User: The target is CRM domain-containing protein, and the binder is a nanobody. Residues are numbered sequentially along each chain.
Target sequence: MLTGKQKRFLRAEAHHLTPIFQVGKGGVNENMITQIKEALEVRELIKVAILQNNNDDKHQVAEDLAAGAGAELVQLIGHTVVLYKESRENKTIKLP
Starting nanobody: EVQLVESGGGLVQAGGSLRLSCVASGITLSKSLNAWYRQPPGNERDWVATIFLKGTNAADSVKGRFTVSRDNAKNTLYLQMNSLEPEDTATYYCWDSKSQIWGQGTLVTVSS

The predicted pose of the binder on its target:
């Protein structure tokens, strides 16, 4: 569970990130969750794009990704989601 | 020291194909996430595709045309680009997530 200070720090760190993944018009599925978990284990903080033509509610997509991956939803701006999860083997981010 | 070296760029006519290579040293690509990005002239760097342990994910604009792959024995990341369009003109960069190292890029120019 992240504090307000920790979320502000992560949002600042994520500002310059580019997406590493995109959720298409089919929405969230199990394969995507597996790939997101892998990305979070390597990077801890990632940016995911949501295809603008996606019929799903972007907030629901963001919540589904976070819940499925066991990650914190740091930010949703426009069609971009920022997720955080402390890595087990590749810890790099020092939270305040 | 980690190094990524891209190659395979060049001038190609619309509808053509190119295969880009990214040779890594100082790091084992198969133990990381790797991706291709591109920077069109005068624009910001855009994400193209990412390869995971199981499967890949690609930007909608290149799905069905571009395929990312990795040869673990050669420690090399590939981008197969088919049905190229002038809008694909860009410098293409290889990226490794664990080291956060970028290659120097390889220029692809697609003429009409």
């Amino acid at each position: 569970m992240l504090t307000g200070k920790q979320k502000r720090f992560l949002r600042a760190e994520a500002h310059h990130l580019t997406p590493i993944f995109q959720v298409g018009k089919g929405g969230v599925n199990e394969n995507m969750i597996t790939q997101i978990k892998e990305a979070l284990e390597v990077r801890e903080l990632i940016k995911v794009a949501i295809l603008q033509n996606n019929n799903d509610d972007k907030h629901q997509v963001a919540e589904d990704l976070a819940a499925g991956a066991g990650a914190e939803l740091v930010q949703l701006i426009g069609h971009t989601v920022v997720l955080y999860k402390e890595s087990r083997e590749n810890k790099t981010i020092k939270l305040p | 020291e980690v190094q990524l070296v891209e190659s395979g760029g060049g001038l190609v006519q619309a509808g053509g194909s190119l295969r880009l290579s990214c040779v890594a040293s100082g790091i084992t690509l198969s133990k990381s996430l790797n991706a291709w990005y591109r920077q069109p002239p005068g624009n910001e760097r855009d994400w193209v595709a990412t390869i995971f342990l199981k499967g890949t994910n690609a930007a909608d604009s290149v799905k069905g045309r571009f395929t990312v792959s990795r040869d673990n024995a050669k420690n090399t990341l590939y981008l197969q680009m088919n049905s190229l369009e002038p809008e694909d003109t860009a410098t293409y960069y290889c990226w490794d997530s664990k080291s956060q190292i970028w290659g120097q890029g390889t220029l692809v120019t697609v003429s009409s």
Structures and binding effects alike come from a model's reading of the interface, not from measurement. In CDR3, Q100 hydrogen-bonds to the target's R43 and packs against it. What does Q100→E do?

Advisor: The mutation is computed to be favorable, and E100 joins the template. E100 still packs against R43 and now forms a salt bridge with it. The likely reason is charge: an acid suits a basic arginine better than a neutral amide does.

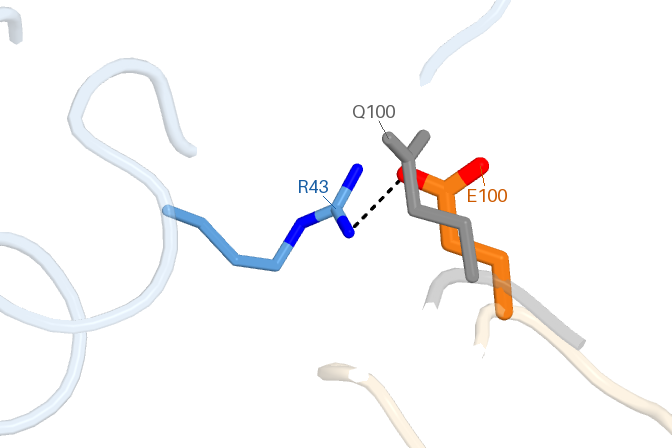
Q100→E, with the old side chain in gray, the new one in orange and the target's R43 in blue. The close-ups each come from a single predicted structure, whose polar contacts are dashed; the discussion ignores those that don't recur across predictions.

User: L33 in CDR1 packs against the target's E38, A39 and V42. What about L33→V?

Advisor: The modelled interface deteriorates sharply, so the template keeps L33. V33 only grazes the same three residues, and although K98 now packs against V42, S97 loses its backbone hydrogen bond to R43. Valine is smaller than leucine and probably fills this spot less well.

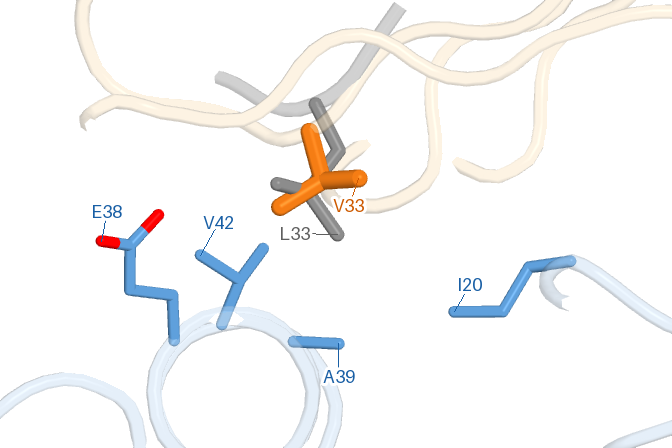
L33→V beside target residues I20, E38, A39 and V42.

User: In CDR2, the side chain of T50 hydrogen-bonds to the backbone of the target's I20. How does T50→A fare?

Advisor: A large predicted loss; T50 stays. The model reaches no reliable placement for this mutant, so its new contacts can't be read. Still, alanine has no side-chain group that can hydrogen-bond, which may well be the cost.

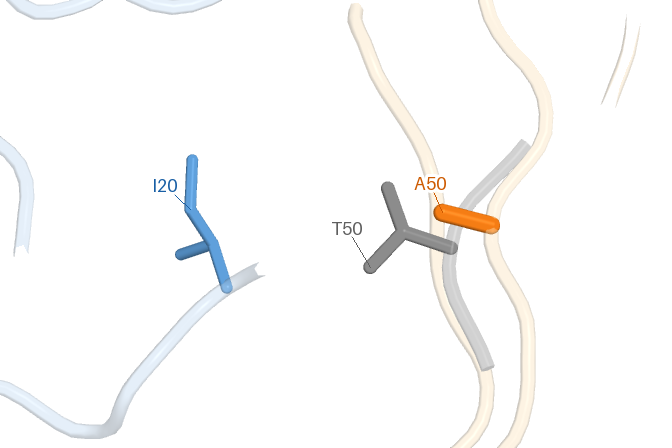
T50→A beside the target's I20.

User: F52, also in CDR2, packs against F21, Q35 and E38 of the target. Would F52→L matter?

Advisor: It is computed to be highly unfavorable, and the template is unchanged. L52 still packs against F21 and Q35 but not E38. Nearby, K54 now packs against E38, while L53 loses its backbone hydrogen bond there. Leucine is greasy but not aromatic, so the missing ring is a plausible cause.

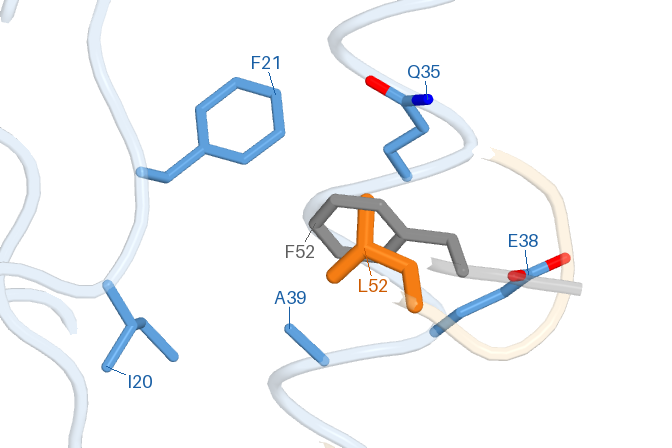
F52→L beside target residues I20, F21, Q35, E38 and A39.

User: Back in CDR3, S97 packs against the target's R43 and hydrogen-bonds to it through its backbone. What happens with S97→L?

Advisor: Here there is a clear predicted gain, and L97 is carried forward. The new side chain packs against I20, A39, V42 and R43, and neighboring K98 packs against V42. A larger, nonpolar side chain probably suits the target's I20, A39 and V42 better than small, polar serine.

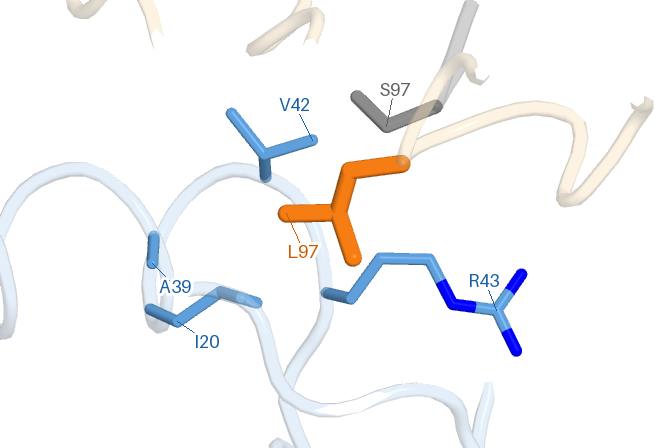
S97→L beside target residues I20, A39, V42 and R43.

User: In this template, K54 of CDR2 does little more than brush the target's E38. What does K54→S change?

Advisor: The modelled interface improves, and S54 enters the template. S54 hydrogen-bonds to E38 through both its backbone and its side chain. A short polar residue seems to serve here, even though lysine has the charge opposite to glutamate's.

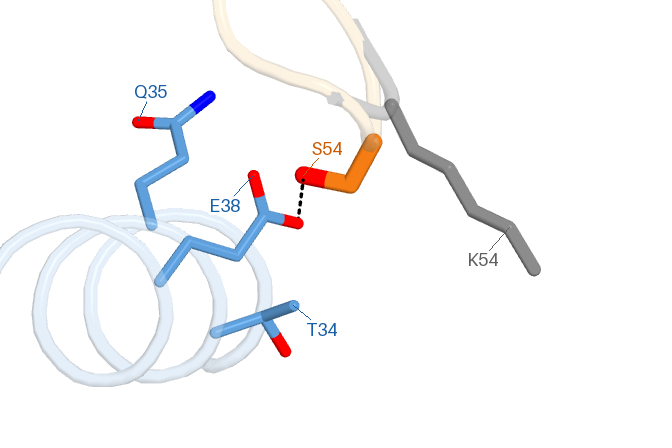
K54→S beside target residues T34, Q35 and E38.

User: Now three mutations together: S32→T in CDR1, L53→F in CDR2 and W95→L in CDR3. S32 scarcely meets the target's V42, L53 makes a backbone hydrogen bond to E38, and W95 packs against T18 and I20.

Advisor: The predicted effect is neutral, so the template stands. T32 is as marginal as S32. F53 keeps the backbone bond and adds packing against E38 and V42, whereas L95 has no lasting contact with the target. W47 and L33 pick up contacts, but K98 loses its backbone bond to R43 and W102 its packing on T18. Gains and losses may offset each other; the individual effects can't be separated.

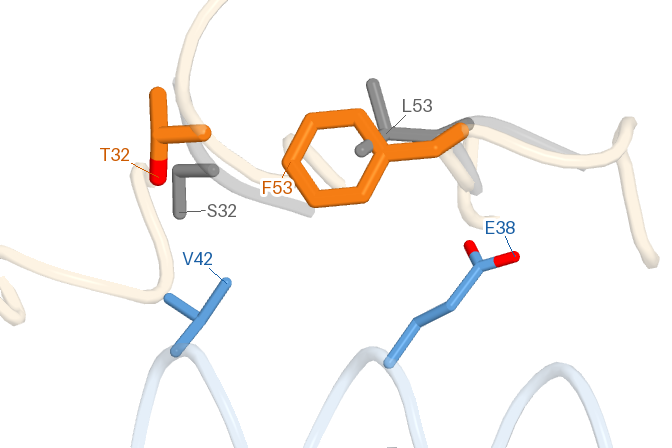
L53→F and S32→T beside target residues E38 and V42.

User: F52 now packs against the target's F21 and Q35. What does a positive charge do there, with F52→R?

Advisor: A severe loss is predicted, and F52 remains. The model gives no trustworthy placement for R52, so no contacts can be cited. Putting a charge in place of an aromatic ring against F21 is a likely problem.

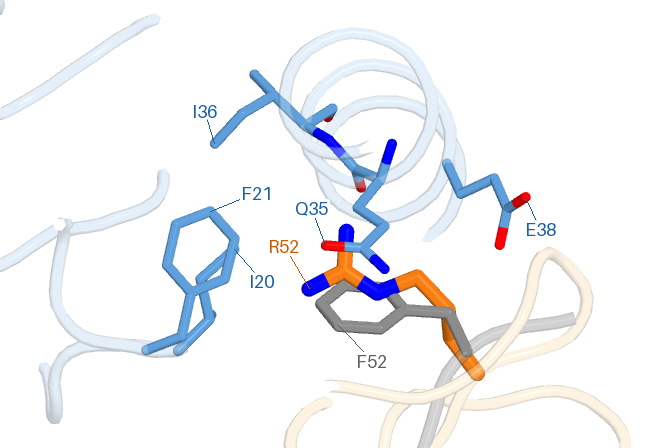
F52→R, laid onto the earlier design's pose, beside target residues I20, F21, Q35, I36 and E38.

User: And the opposite charge at the same position, F52→E?

Advisor: This mutation too is computed to be strongly unfavorable, leaving the template as it was. Again the placement is too uncertain to read contacts from. Since either charge fares badly, the shared loss of a nonpolar aromatic ring is a likelier explanation than the sign of the charge.

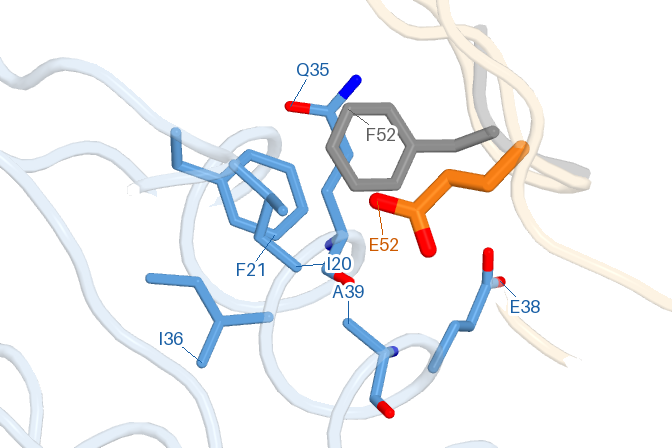
F52→E beside target residues I20, F21, Q35, I36, E38 and A39.

User: Another triple: L53→P and N57→I in CDR2, with S99→E in CDR3. L53 makes a backbone hydrogen bond to the target's E38, N57 hydrogen-bonds to Q35, and S99 has no lasting contact.

Advisor: Together they bring a predicted gain, and all three enter the template. P53 packs against E38 without the backbone bond, I57 packs against F21, and E99 still has no lasting contact. T56 also loses a backbone hydrogen bond to Q35. Nonpolar I57 against F21 is a sensible match, but no mutant isolates any of the three, so the credit is shared.

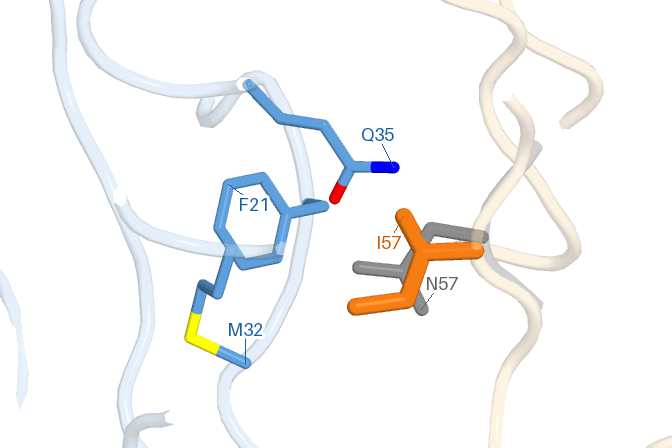
N57→I beside target residues F21, M32 and Q35.

User: What if T50→W, F52→R and L97→V are combined? T50 bonds to the backbone of the target's I20, F52 packs against F21 and Q35, and L97 packs against I20, A39, V42 and R43.

Advisor: The modelled interface deteriorates badly, and none of the three is kept. No new contact can be assigned with confidence. F52→R was already unfavorable alone, in an earlier template, so it may account for much of this; the shares of W50 and V97 stay unknown.

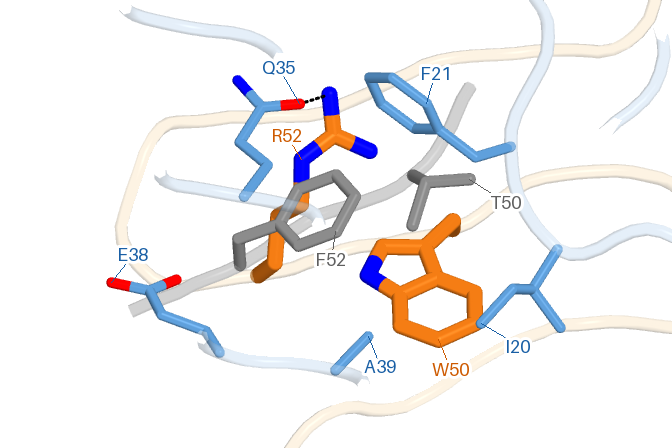
F52→R and T50→W beside target residues I20, F21, Q35, E38 and A39.

User: G55 in CDR2 just skims the target's Q35. Is there room for G55→H?

Advisor: Apparently not: the predicted loss is large, and G55 stays. H55 only skims N31 and Q35, while D60 loses its side-chain hydrogen bond to the backbone of K25. The added bulk may disturb the loop, though the contacts explain the size of the loss only in part.

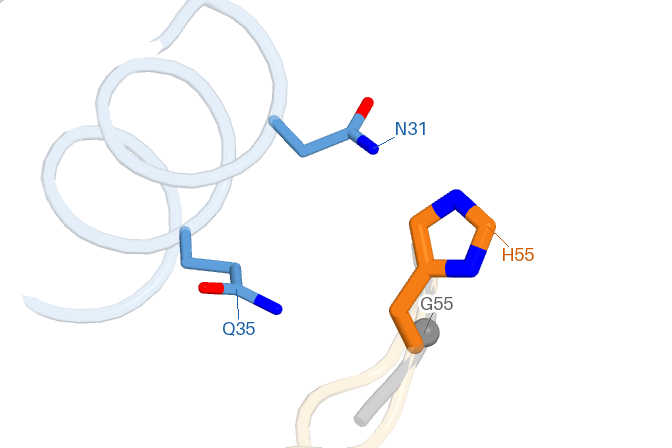
G55→H beside target residues N31 and Q35.

User: K98 in CDR3 packs against the target's V42 and makes a backbone hydrogen bond to R43. Does K98→R alter much?

Advisor: It is computed to be essentially neutral, so K98 stays. R98 keeps both contacts and adds a hydrogen bond to N90, and F52 also packs against I20. The two side chains share size and charge, which fits a small effect, but the contacts don't show why the extra bond brings no benefit.

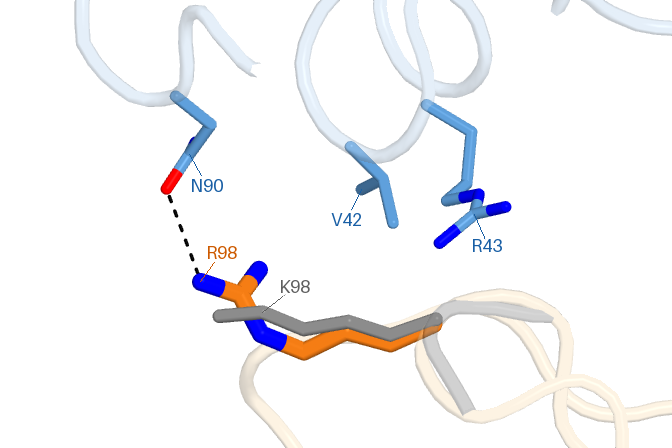
K98→R beside target residues V42, R43 and N90.

User: Next, F52→L, G55→S and L97→V at once. F52 packs against the target's F21 and Q35, G55 hardly meets Q35, and L97 covers I20, A39, V42 and R43.

Advisor: A heavy predicted loss; the template is untouched. L52 packs against F21, Q35, E38 and A39, S55 hydrogen-bonds to E38, and P53 reaches V42. V97, however, keeps only R43, which it also bonds through its backbone, and the bonds from D60 to K25 and K98 to R43 vanish. More contacts at 52 don't rescue the mutant, but the blame can't be divided.

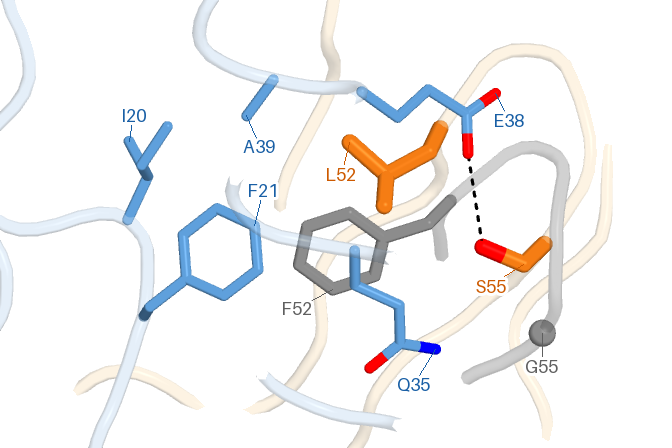
F52→L and G55→S beside target residues I20, F21, Q35, E38 and A39.

User: Taking position 97 alone, how does L97→Q do, given leucine's packing against I20, A39, V42 and R43?

Advisor: It is computed to be very unfavorable, and L97 is retained. The model can't place Q97 reliably. Glutamine is close to leucine in size but polar, so polarity is the probable fault beside the target's nonpolar residues.

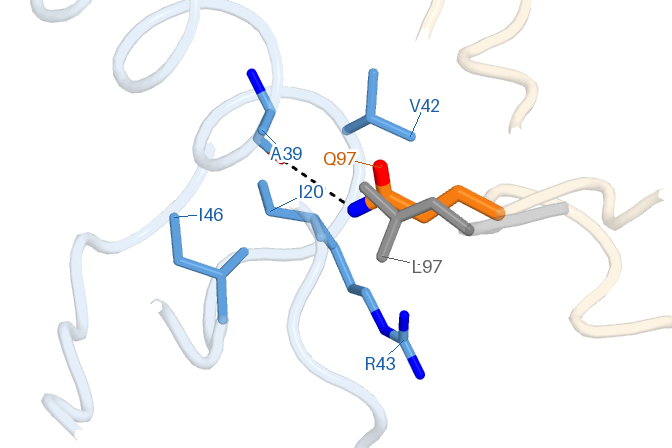
L97→Q beside target residues I20, A39, V42, R43 and I46.

User: And L97→A, which stays nonpolar but is much smaller?

Advisor: The prediction barely moves, and the template keeps L97. A97 retains only a backbone hydrogen bond to R43. L33 now packs against I20 and V42, and E100 hydrogen-bonds to the backbone of T18, though E100 loses its packing on R43 and K98 its backbone bond there. The neighbors' new contacts may make up for leucine's lost ones.

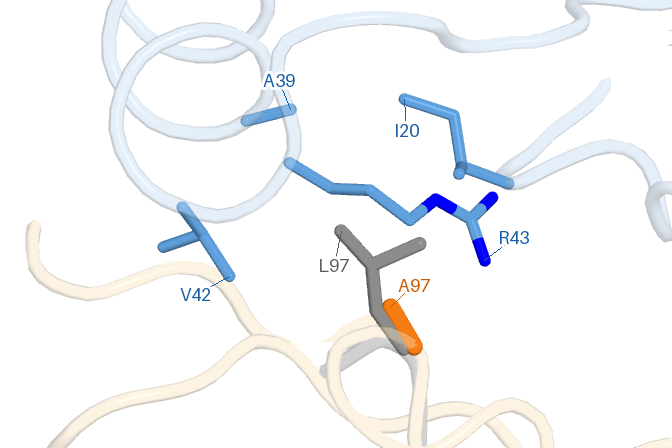
L97→A beside target residues I20, A39, V42 and R43.

User: Which design ends up best?

Advisor: The current template, carrying Q100→E, S97→L, K54→S, L53→P, N57→I and S99→E. Its predicted improvement over the start is large.
Final nanobody: EVQLVESGGGLVQAGGSLRLSCVASGITLSKSLNAWYRQPPGNERDWVATIFPSGTIAADSVKGRFTVSRDNAKNTLYLQMNSLEPEDTATYYCWDLKEEIWGQGTLVTVSS

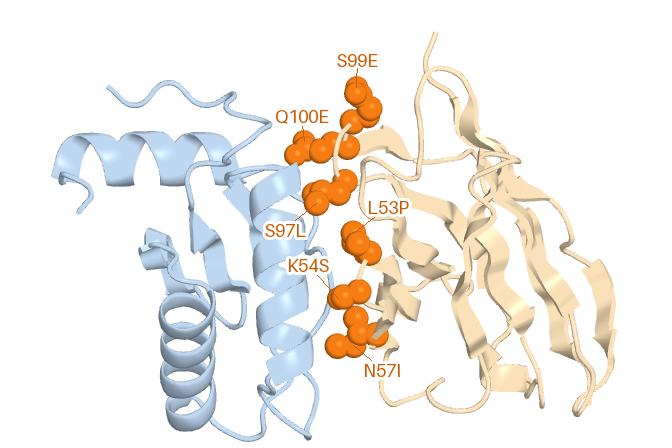
The whole final complex, with the target in pale blue, the binder in pale orange and the side chains that differ from the start as orange spheres.

User: So what does this target want from a binder?

Advisor: The predictions favor a mostly nonpolar surface with a few well-placed polar contacts. At 52, keep phenylalanine against the target's F21 and Q35: leucine, arginine and glutamate each lose heavily alone. At 33, leucine is preferred to valine. At 97, use a nonpolar side chain near I20, A39 and V42; leucine beats serine, alanine matches leucine, and glutamine fails. Valine there was tried only in losing combinations, so it remains unjudged.

For polar contacts, keep T50, whose side chain bonds to the backbone of I20, place an acid at 100 to pair with R43, and use serine at 54 to bond with E38. Position 98 accepts lysine or arginine. Proline at 53 and isoleucine at 57 are reasonable, but their gain came jointly with E99.

Avoid charge at 52, polar glutamine at 97 and histidine at G55; serine at 55 was tried only in a losing combination. Y37, W47, D60 and W102 also touch the target, but no mutation tests them, and W95 changed only alongside others. Keeping them is the cautious choice, not a demonstrated need.